The starting design is an 88-residue minibinder that lays its second and third helices across the helical surface of a bacterial HEAT repeat domain-containing protein.

Target: MSDRPDELKKLSEIAADMKLPSDIRRKAIEQLGAIYTHEALLVLLDIAANENLVNKDRDLALKQAREVIKKTSPQ

Starting design: SLAYLYNLLVPPGTRSGYFYDVLILRELARENGEEFERFAREDPEKAAAFRARQARRAKRALRQVRRLLRRLLRRWVAAGGGEPPAVA

In silico complex, binder last:
């Protein structure tokens, strides 16, 4: 039996799939931001760095990444 | 140090919205992860509880997105798009 799918990997694949409707891609980015882990933060930053995505999605990924850093920063 | 790196990579009068924002935030993310690792060494039980809580958040997050995706794919099929592809 293989390991279960990585939830973050699945969310990242959905966010990067330009064949999917924009509502789904944006939902995946928003949900990544709601996890508040270091790993989800790294995924958000990979989305923001992805030049194949529309700027609106890249901007949302940056916004979510900043919120995660703010909520998880000790100072 | 982040201010130093920013000035080295982005000369005065030049701006890039994504490359340098991502670079700076990646460095902050690295510091965040190192701080959690120090916390986890000091209090392994609280770190495990935090990880368990975050694992539940990740499962819930994926479930919400998959629910929306399945709803949209069913609408596609109802509109004559054929059998929906399997949700990976």
């Amino acid at each position: 039996m293989s390991d279960r799918p990585d939830e973050l990997k699945k969310l990242s694949e959905i966010a990067a799939d330009m064949k999917l409707p924009s509502d789904i891609r944006r939902k995946a980015i928003e949900q990544l931001g709601a996890i508040y882990t270091h790993e989800a933060l790294l995924v958000l930053l990979d989305i923001a760095a992805n030049e194949n995505l529309v700027n609106k999605d890249r901007d949302l990924a940056l916004k979510q990444a900043r919120e995660v850093i703010k909520k998880t920063s000790p100072q | 140090s982040l201010a130093y790196l920013y000035n080295l990579l982005v000369p005065p009068g030049t701006r890039s919205g994504y490359f340098y924002d991502v670079l700076i935030l990646r460095e902050l993310a690295r510091e965040n992860g190192e701080e959690f690792e120090r916390f986890a060494r000091e209090d392994p039980e609280k770190a495990a509880a935090f990880r368990a809580r975050q694992a539940r958040r990740a499962k819930r997050a994926l479930r919400q997105v998959r629910r929306l995706l399945r709803r949209l794919l069913r609408r596609w099929v109802a509109a004559g798009g054929g059998e929906p592809p399997a949700v990976a």

On the binder's second helix, Tyr18 hydrogen bonds to target Asn55 and Asp59, Leu25 rests against target Leu45, Arg66 and Ile69, and Asp21 and Arg26 form salt bridges with target Arg66 and Asp46, respectively. From the third helix, Leu62, Val65 and Leu68 cover a patch that includes target Leu11, Ile14 and Ile24. All structures and effects described here are computed, and none has been confirmed by experiment. Each design is compared with its parent, the best design up to that point.

Changing arginine 15 to glutamate is predicted to boost binding. The arginine has no stable partner, whereas the glutamate forms a salt bridge with target Arg58, and the backbone of binder Gly13 gains a hydrogen bond to target Asn55. These gains apparently outweigh the like charge of nearby target Glu51. This design becomes the parent.

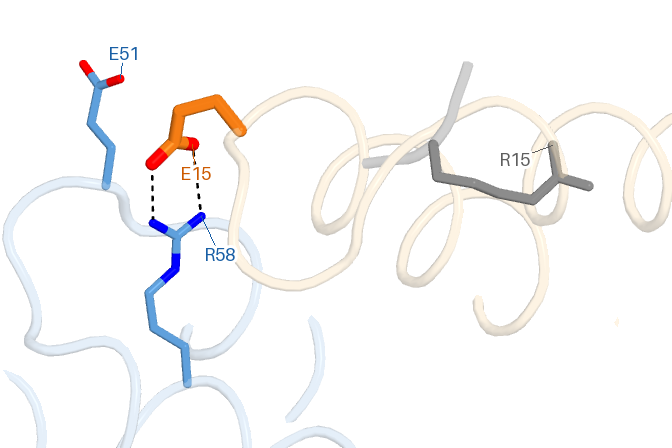
Arginine 15 to glutamate beside target Glu51 and Arg58, with the old side chain gray, the new one orange and target residues blue. The close-ups each come from a single predicted structure, whose polar contacts are dashed; a bond that most other predictions lack is treated as absent in the text.

With alanine 29 changed to valine and phenylalanine 50 to arginine, predicted affinity decreases sharply. In the parent, Ala29 sits against target Leu41 and hydrogen bonds through its backbone to target His38, while Phe50 only grazes target Tyr36. A branched valine might crowd the alanine's site, but the new complex cannot be modelled reliably, and neither change can be singled out. Both are discarded.

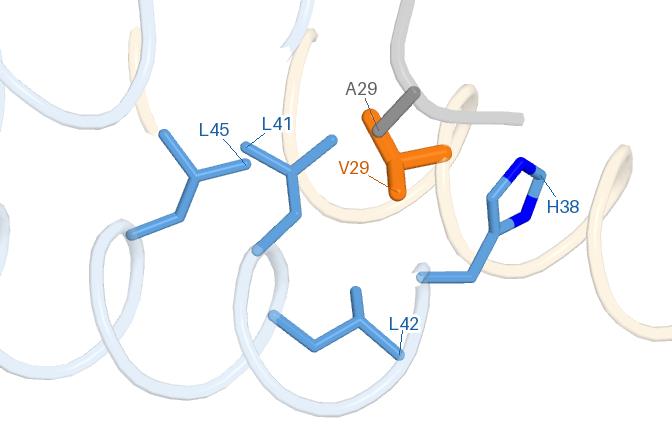
Alanine 29 to valine, with target His38, Leu41, Leu42 and Leu45.

Changing aspartate 21 to asparagine and glycine 33 to histidine is expected to enhance affinity. Asn21 stays against target Leu62 but gives up the salt bridge to target Arg66, and His33 leans on target His38, which the glycine hardly reached. Binder Arg57 gains a hydrogen bond to the backbone of target Ala34, while those from binder Gly13 and Ala29 disappear. The added histidine surface may help, although the credit cannot be divided. Both changes enter the parent.

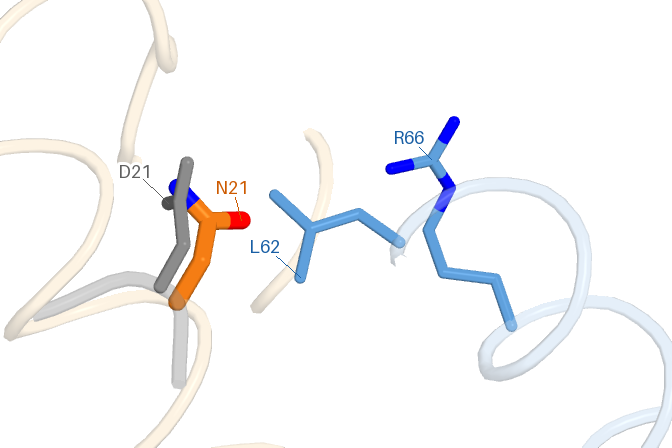
Aspartate 21 to asparagine, with target Leu62 and Arg66.

When tyrosine 4 becomes proline, predicted binding is unchanged. Neither residue, in the binder's first helix, makes lasting contact with the target. Binder Tyr6 and Leu9 now reach target Arg66 and the Arg57 hydrogen bond is lost, with no net effect. The parent stands.

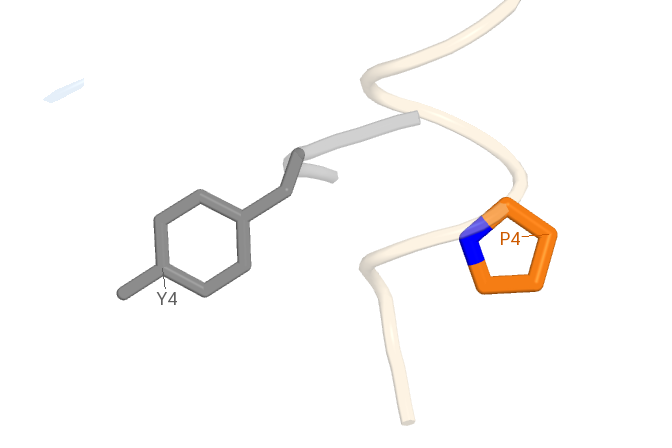
Tyrosine 4 to proline, with no target residue close enough to draw.

Changing leucine 25 to isoleucine is predicted to diminish binding. The isoleucine keeps target Leu45 and Ile69 but exchanges Arg66 for Ala65. The binder shifts, forming some new contacts while its Ala29, His33 and Gln54 leave target Leu41, His38 and Thr37. Branching nearer the backbone probably fits this hydrophobic site less well, and leucine is retained.

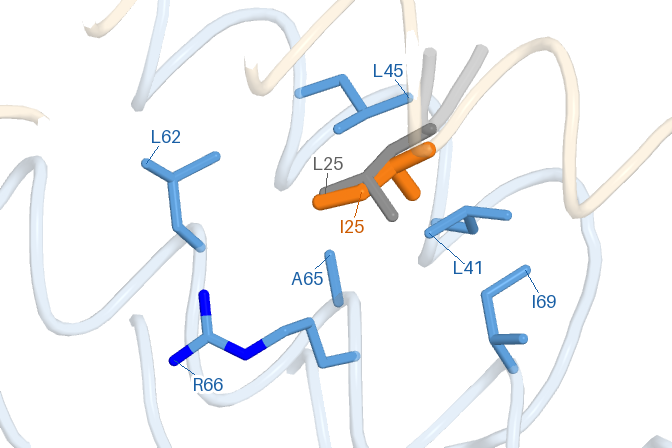
Leucine 25 to isoleucine among target Leu45, Ala65, Arg66 and Ile69.

Changing glutamine 64 to glutamate leaves predicted affinity about the same. The glutamine hydrogen bonds to target Gln31, while the glutamate merely lies against it, so the bond seems to contribute little. The change is not kept.

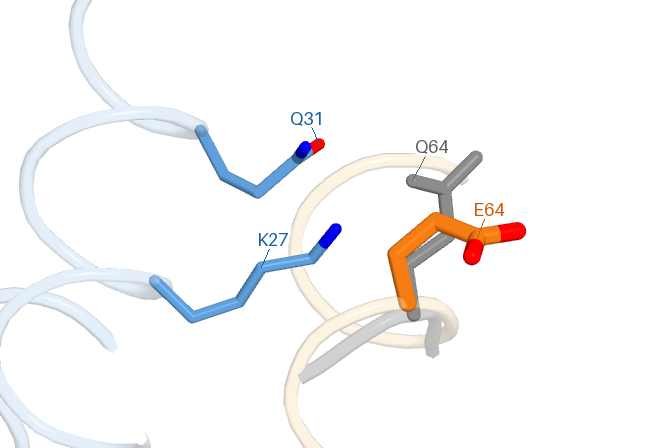
Glutamine 64 to glutamate, with target Lys27 and Gln31.

With tyrosine 4 changed to aspartate, predicted binding is unchanged. Like the proline, the aspartate finds no steady partner, as suits a position outside the interface. The parent remains.

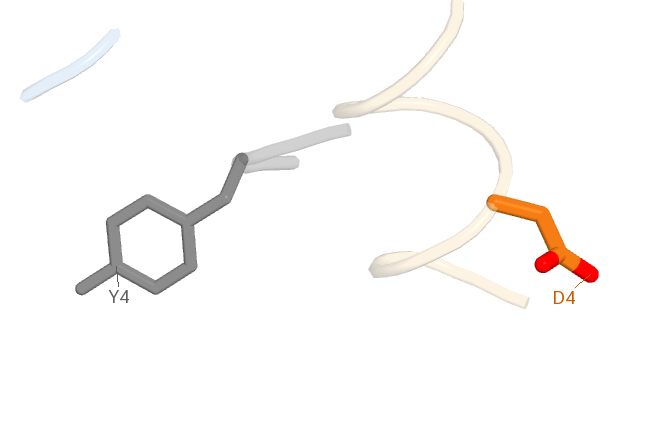
Tyrosine 4 to aspartate, with no target residue in range.

Changing tyrosine 18 to glutamate and arginine 57 to methionine is expected to reduce affinity greatly. The tyrosine lies against target Asn55, Arg58, Asp59 and Leu62 and supplies hydrogen bonds; the glutamate holds none of these contacts and may be repelled by Asp59. Met57 keeps target Ile35 but loses Tyr36 and the bond to Ala34. The binder moves, and its Glu15 salt bridge breaks. The pair is discarded.

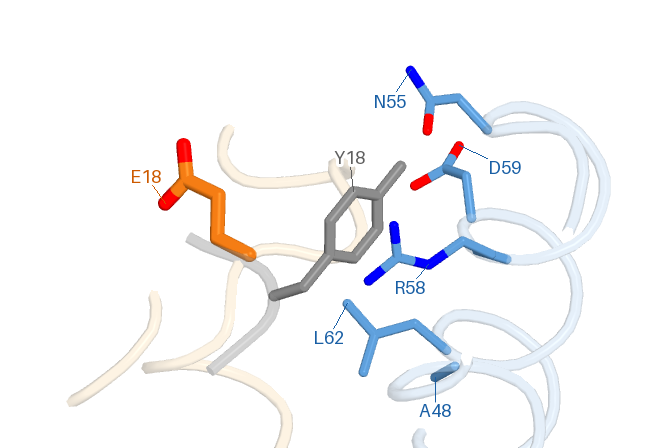
Tyrosine 18 to glutamate, with target Asn55, Arg58, Asp59 and Leu62.

When asparagine 32 and glutamine 64 both become leucine, predicted affinity holds level. Leu32 trades a hydrogen bond with target Thr72 for contact with target Ile69, and Leu64 replaces its predecessor's hydrogen bond with nonpolar contact along target Lys27 and Gln31. Hydrophobic contact seems to serve about as well here, and the parent stays.

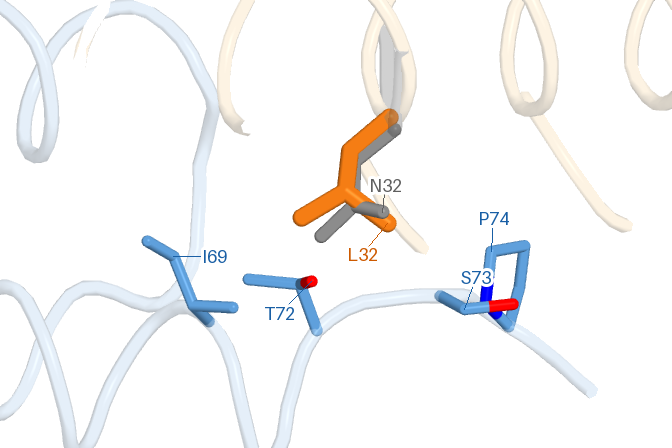
Asparagine 32 to leucine near target Ile69, Thr72, Ser73 and Pro74.

Changing asparagine 32 to leucine alongside glutamate 35 to arginine has no clear effect on predicted binding. Leu32 again meets target Ile69, while Arg35 loses the glutamate's contact with target Pro74. This edge of the interface appears tolerant even of a charge reversal. Neither change is adopted.

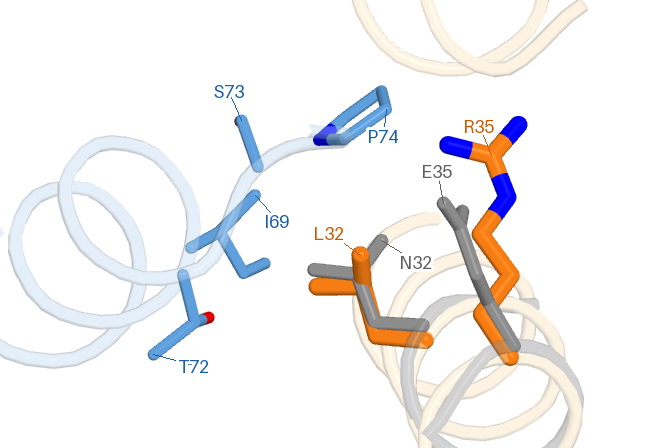
Asparagine 32 to leucine and glutamate 35 to arginine, with target Ile69, Thr72 and Pro74.

On changing leucine 68 to threonine, predicted affinity decreases. The leucine spans target Ile24 and Lys27, but the shorter, polar threonine loses Ile24 and meets Lys27 and Gln31. The binder slides, again parting from target Leu41, His38 and Thr37. The leucine's hydrophobic reach probably helps hold the helix in register, and it is retained.

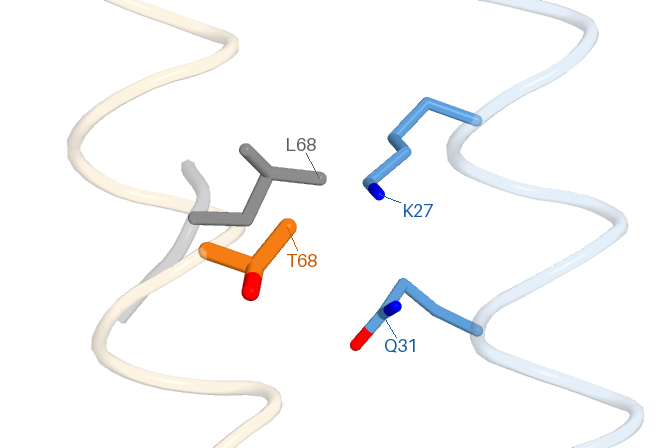
Leucine 68 to threonine, with target Lys27 and Gln31.

Changing histidine 33 to asparagine leaves predicted binding unchanged. Asparagine also touches target His38, and the backbone hydrogen bond from binder Ala29 to that residue returns. A ring therefore seems unnecessary for this contact. The parent keeps its histidine.

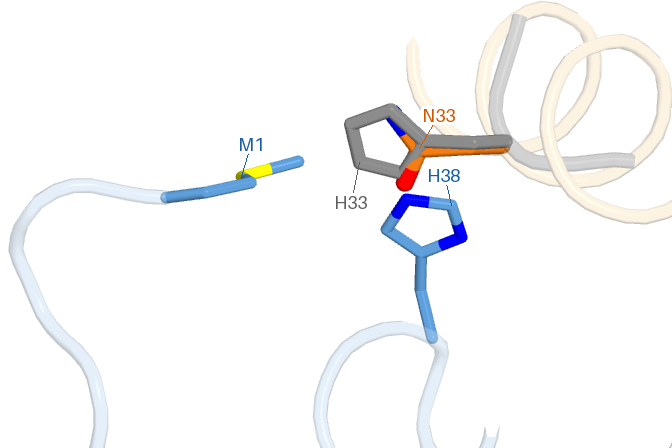
Histidine 33 to asparagine, with target Met1 and His38.

With tyrosine 4 changed to phenylalanine and asparagine 32 to alanine, expected affinity stays about the same. Position 4 remains clear of the target, and Ala32 gives up the bond to target Thr72 without finding another partner. Together with the leucine designs, this suggests that the bond is dispensable. Neither change is kept.

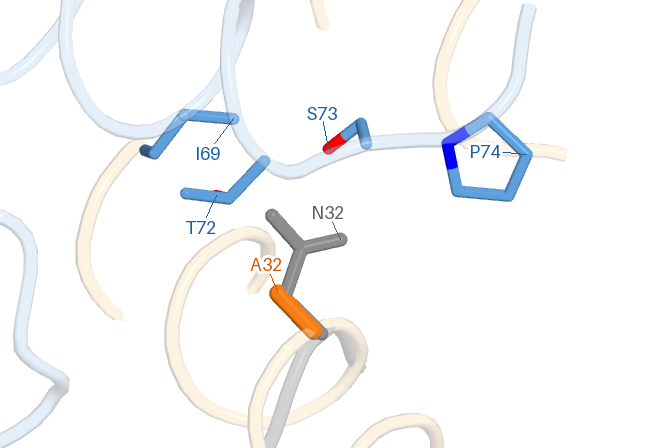
Asparagine 32 to alanine, with target Ile69, Thr72, Ser73 and Pro74.

When tyrosine 18 becomes glutamate and arginine 57 becomes threonine, predicted binding is greatly reduced. Glu18 again loses all the tyrosine's contacts, Thr57 keeps only target Ile35, and the binder shifts, breaking its Glu15 salt bridge. The lost tyrosine is the likelier cause, since other designs shed the Arg57 hydrogen bond without penalty, but neither position is changed alone. The parent stands.

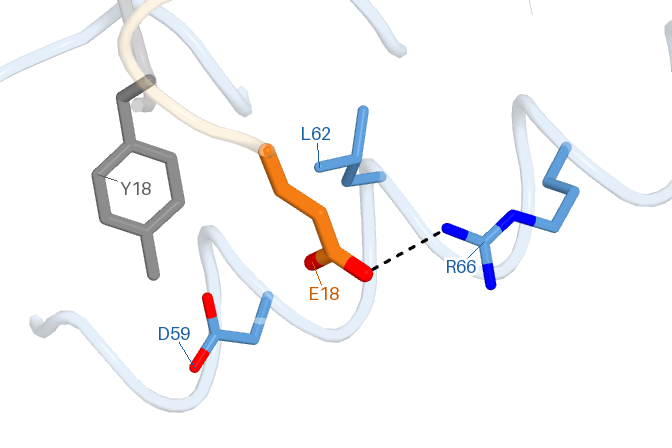
Tyrosine 18 to glutamate, with target Asp59, Leu62 and Arg66.

Changing the binder's leucine 62 to isoleucine is expected to reduce affinity. Both side chains touch target Glu7, Lys10 and Leu11, and the only loss is the Arg57 hydrogen bond, which seems expendable elsewhere. The contacts therefore do not explain the result, though a subtler mismatch of shape is possible. Leucine stays.

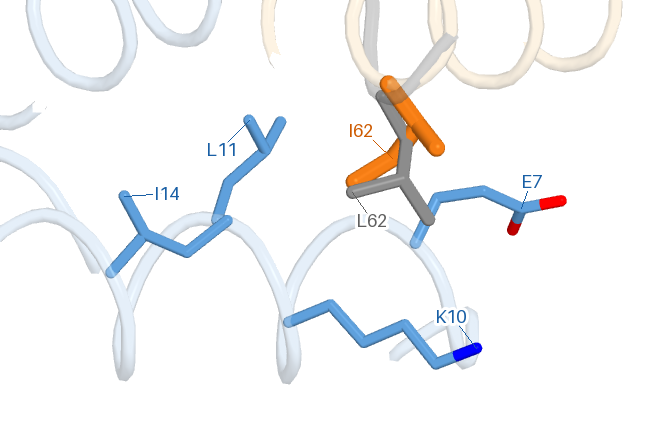
Leucine 62 to isoleucine, with target Glu7, Lys10, Leu11 and Ile14.

Changing phenylalanine 50 to methionine makes no appreciable difference to predicted affinity. The ring's glancing contact with target Tyr36 disappears, and was presumably worth little. The change is set aside.

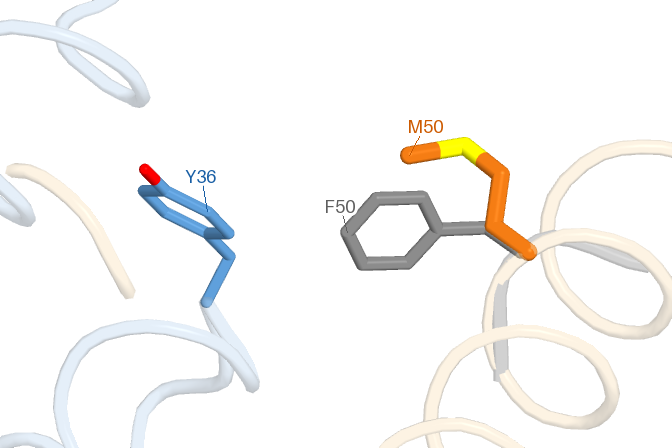
Phenylalanine 50 to methionine beside target Tyr36.

With leucine 72 changed to tyrosine, predicted affinity increases. The tyrosine preserves the leucine's contact with target Ile24 and extends to target Pro21, in the adjoining loop. Binder Arg66 also comes against target Lys10, despite their like charge, while binder Leu69 leaves Ile24. Aromatic rings sit well against proline, which plausibly explains the gain. This design becomes the parent.

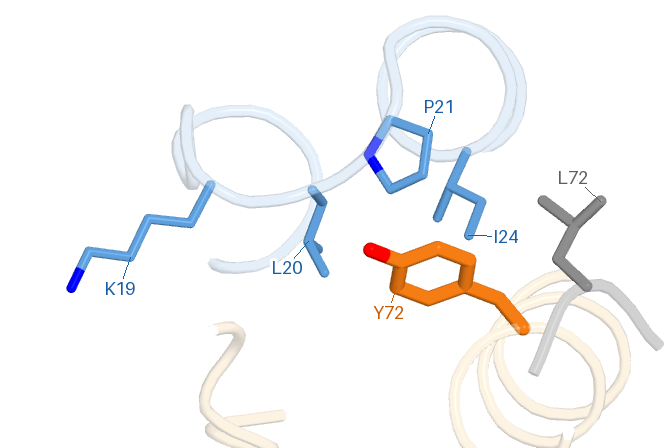
Leucine 72 to tyrosine, with target Lys19, Leu20, Pro21 and Ile24.

When glycine 17 becomes tyrosine, predicted binding is unchanged. The new ring reaches target Leu62, which the glycine did not, but binder Pro12 leaves that same residue, so one contact may simply replace another. New hydrogen bonds from binder Gly13 and Asn21 to target Asn55 and Arg66 bring no evident benefit. The change is not kept.

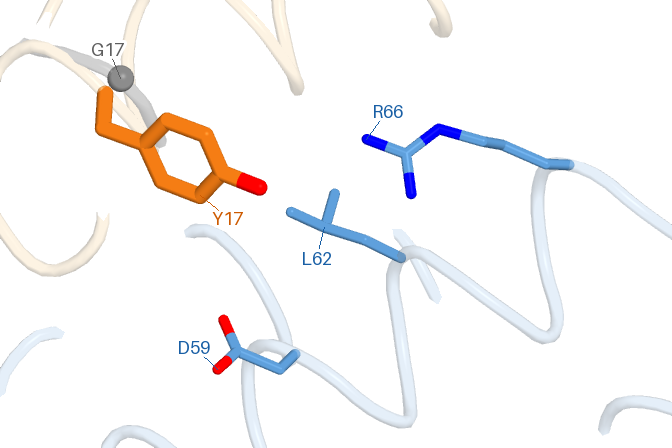
Glycine 17 to tyrosine, with target Asp59, Leu62 and Arg66.

The best design overall combines arginine 15 to glutamate, aspartate 21 to asparagine, glycine 33 to histidine and leucine 72 to tyrosine. Its predicted binding is greatly improved over the start, and its interface is modelled with confidence.

Final design: SLAYLYNLLVPPGTESGYFYNVLILRELARENHEEFERFAREDPEKAAAFRARQARRAKRALRQVRRLLRRYLRRWVAAGGGEPPAVA

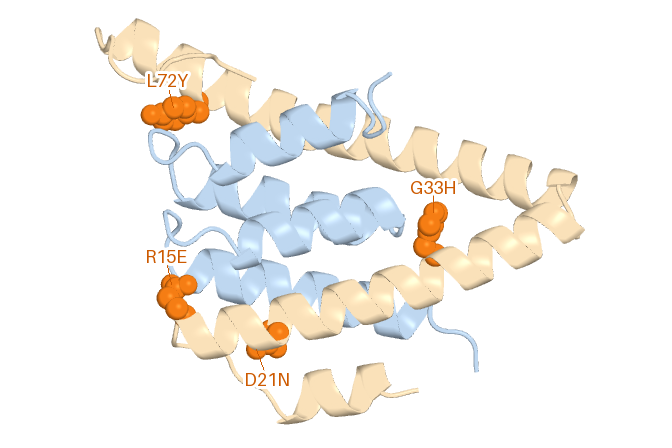
The final complex, with the target pale blue, the binder pale orange and side chains that differ from the start as orange spheres.

Against this target, the predictions favor a binder with closely fitted hydrophobic side chains on both contacting helices. On the second helix, they favor leucine at 25 against target Leu45 and Ile69, and glutamate at 15 to pair with target Arg58. They also support keeping Tyr18 beside target Asn55 and Asp59 and the small Ala29 against target Leu41, although that evidence comes from paired changes, as does the case for Asn21 with a histidine or asparagine at 33. On the third helix, they favor leucine at 62 against target Leu11, leucine at 68 against target Ile24, and tyrosine at 72 reaching target Pro21. Binder Val22, Arg26 and Val65 also carry the modelled interface but are untested.

Binder positions 4, 17, 32, 35 and 64 accept the changes tried without predicted gain, as does methionine at 50. The predictions argue against isoleucine at 25 or 62, threonine at 68, valine at 29 combined with arginine at 50, and glutamate at 18 combined with the loss of Arg57.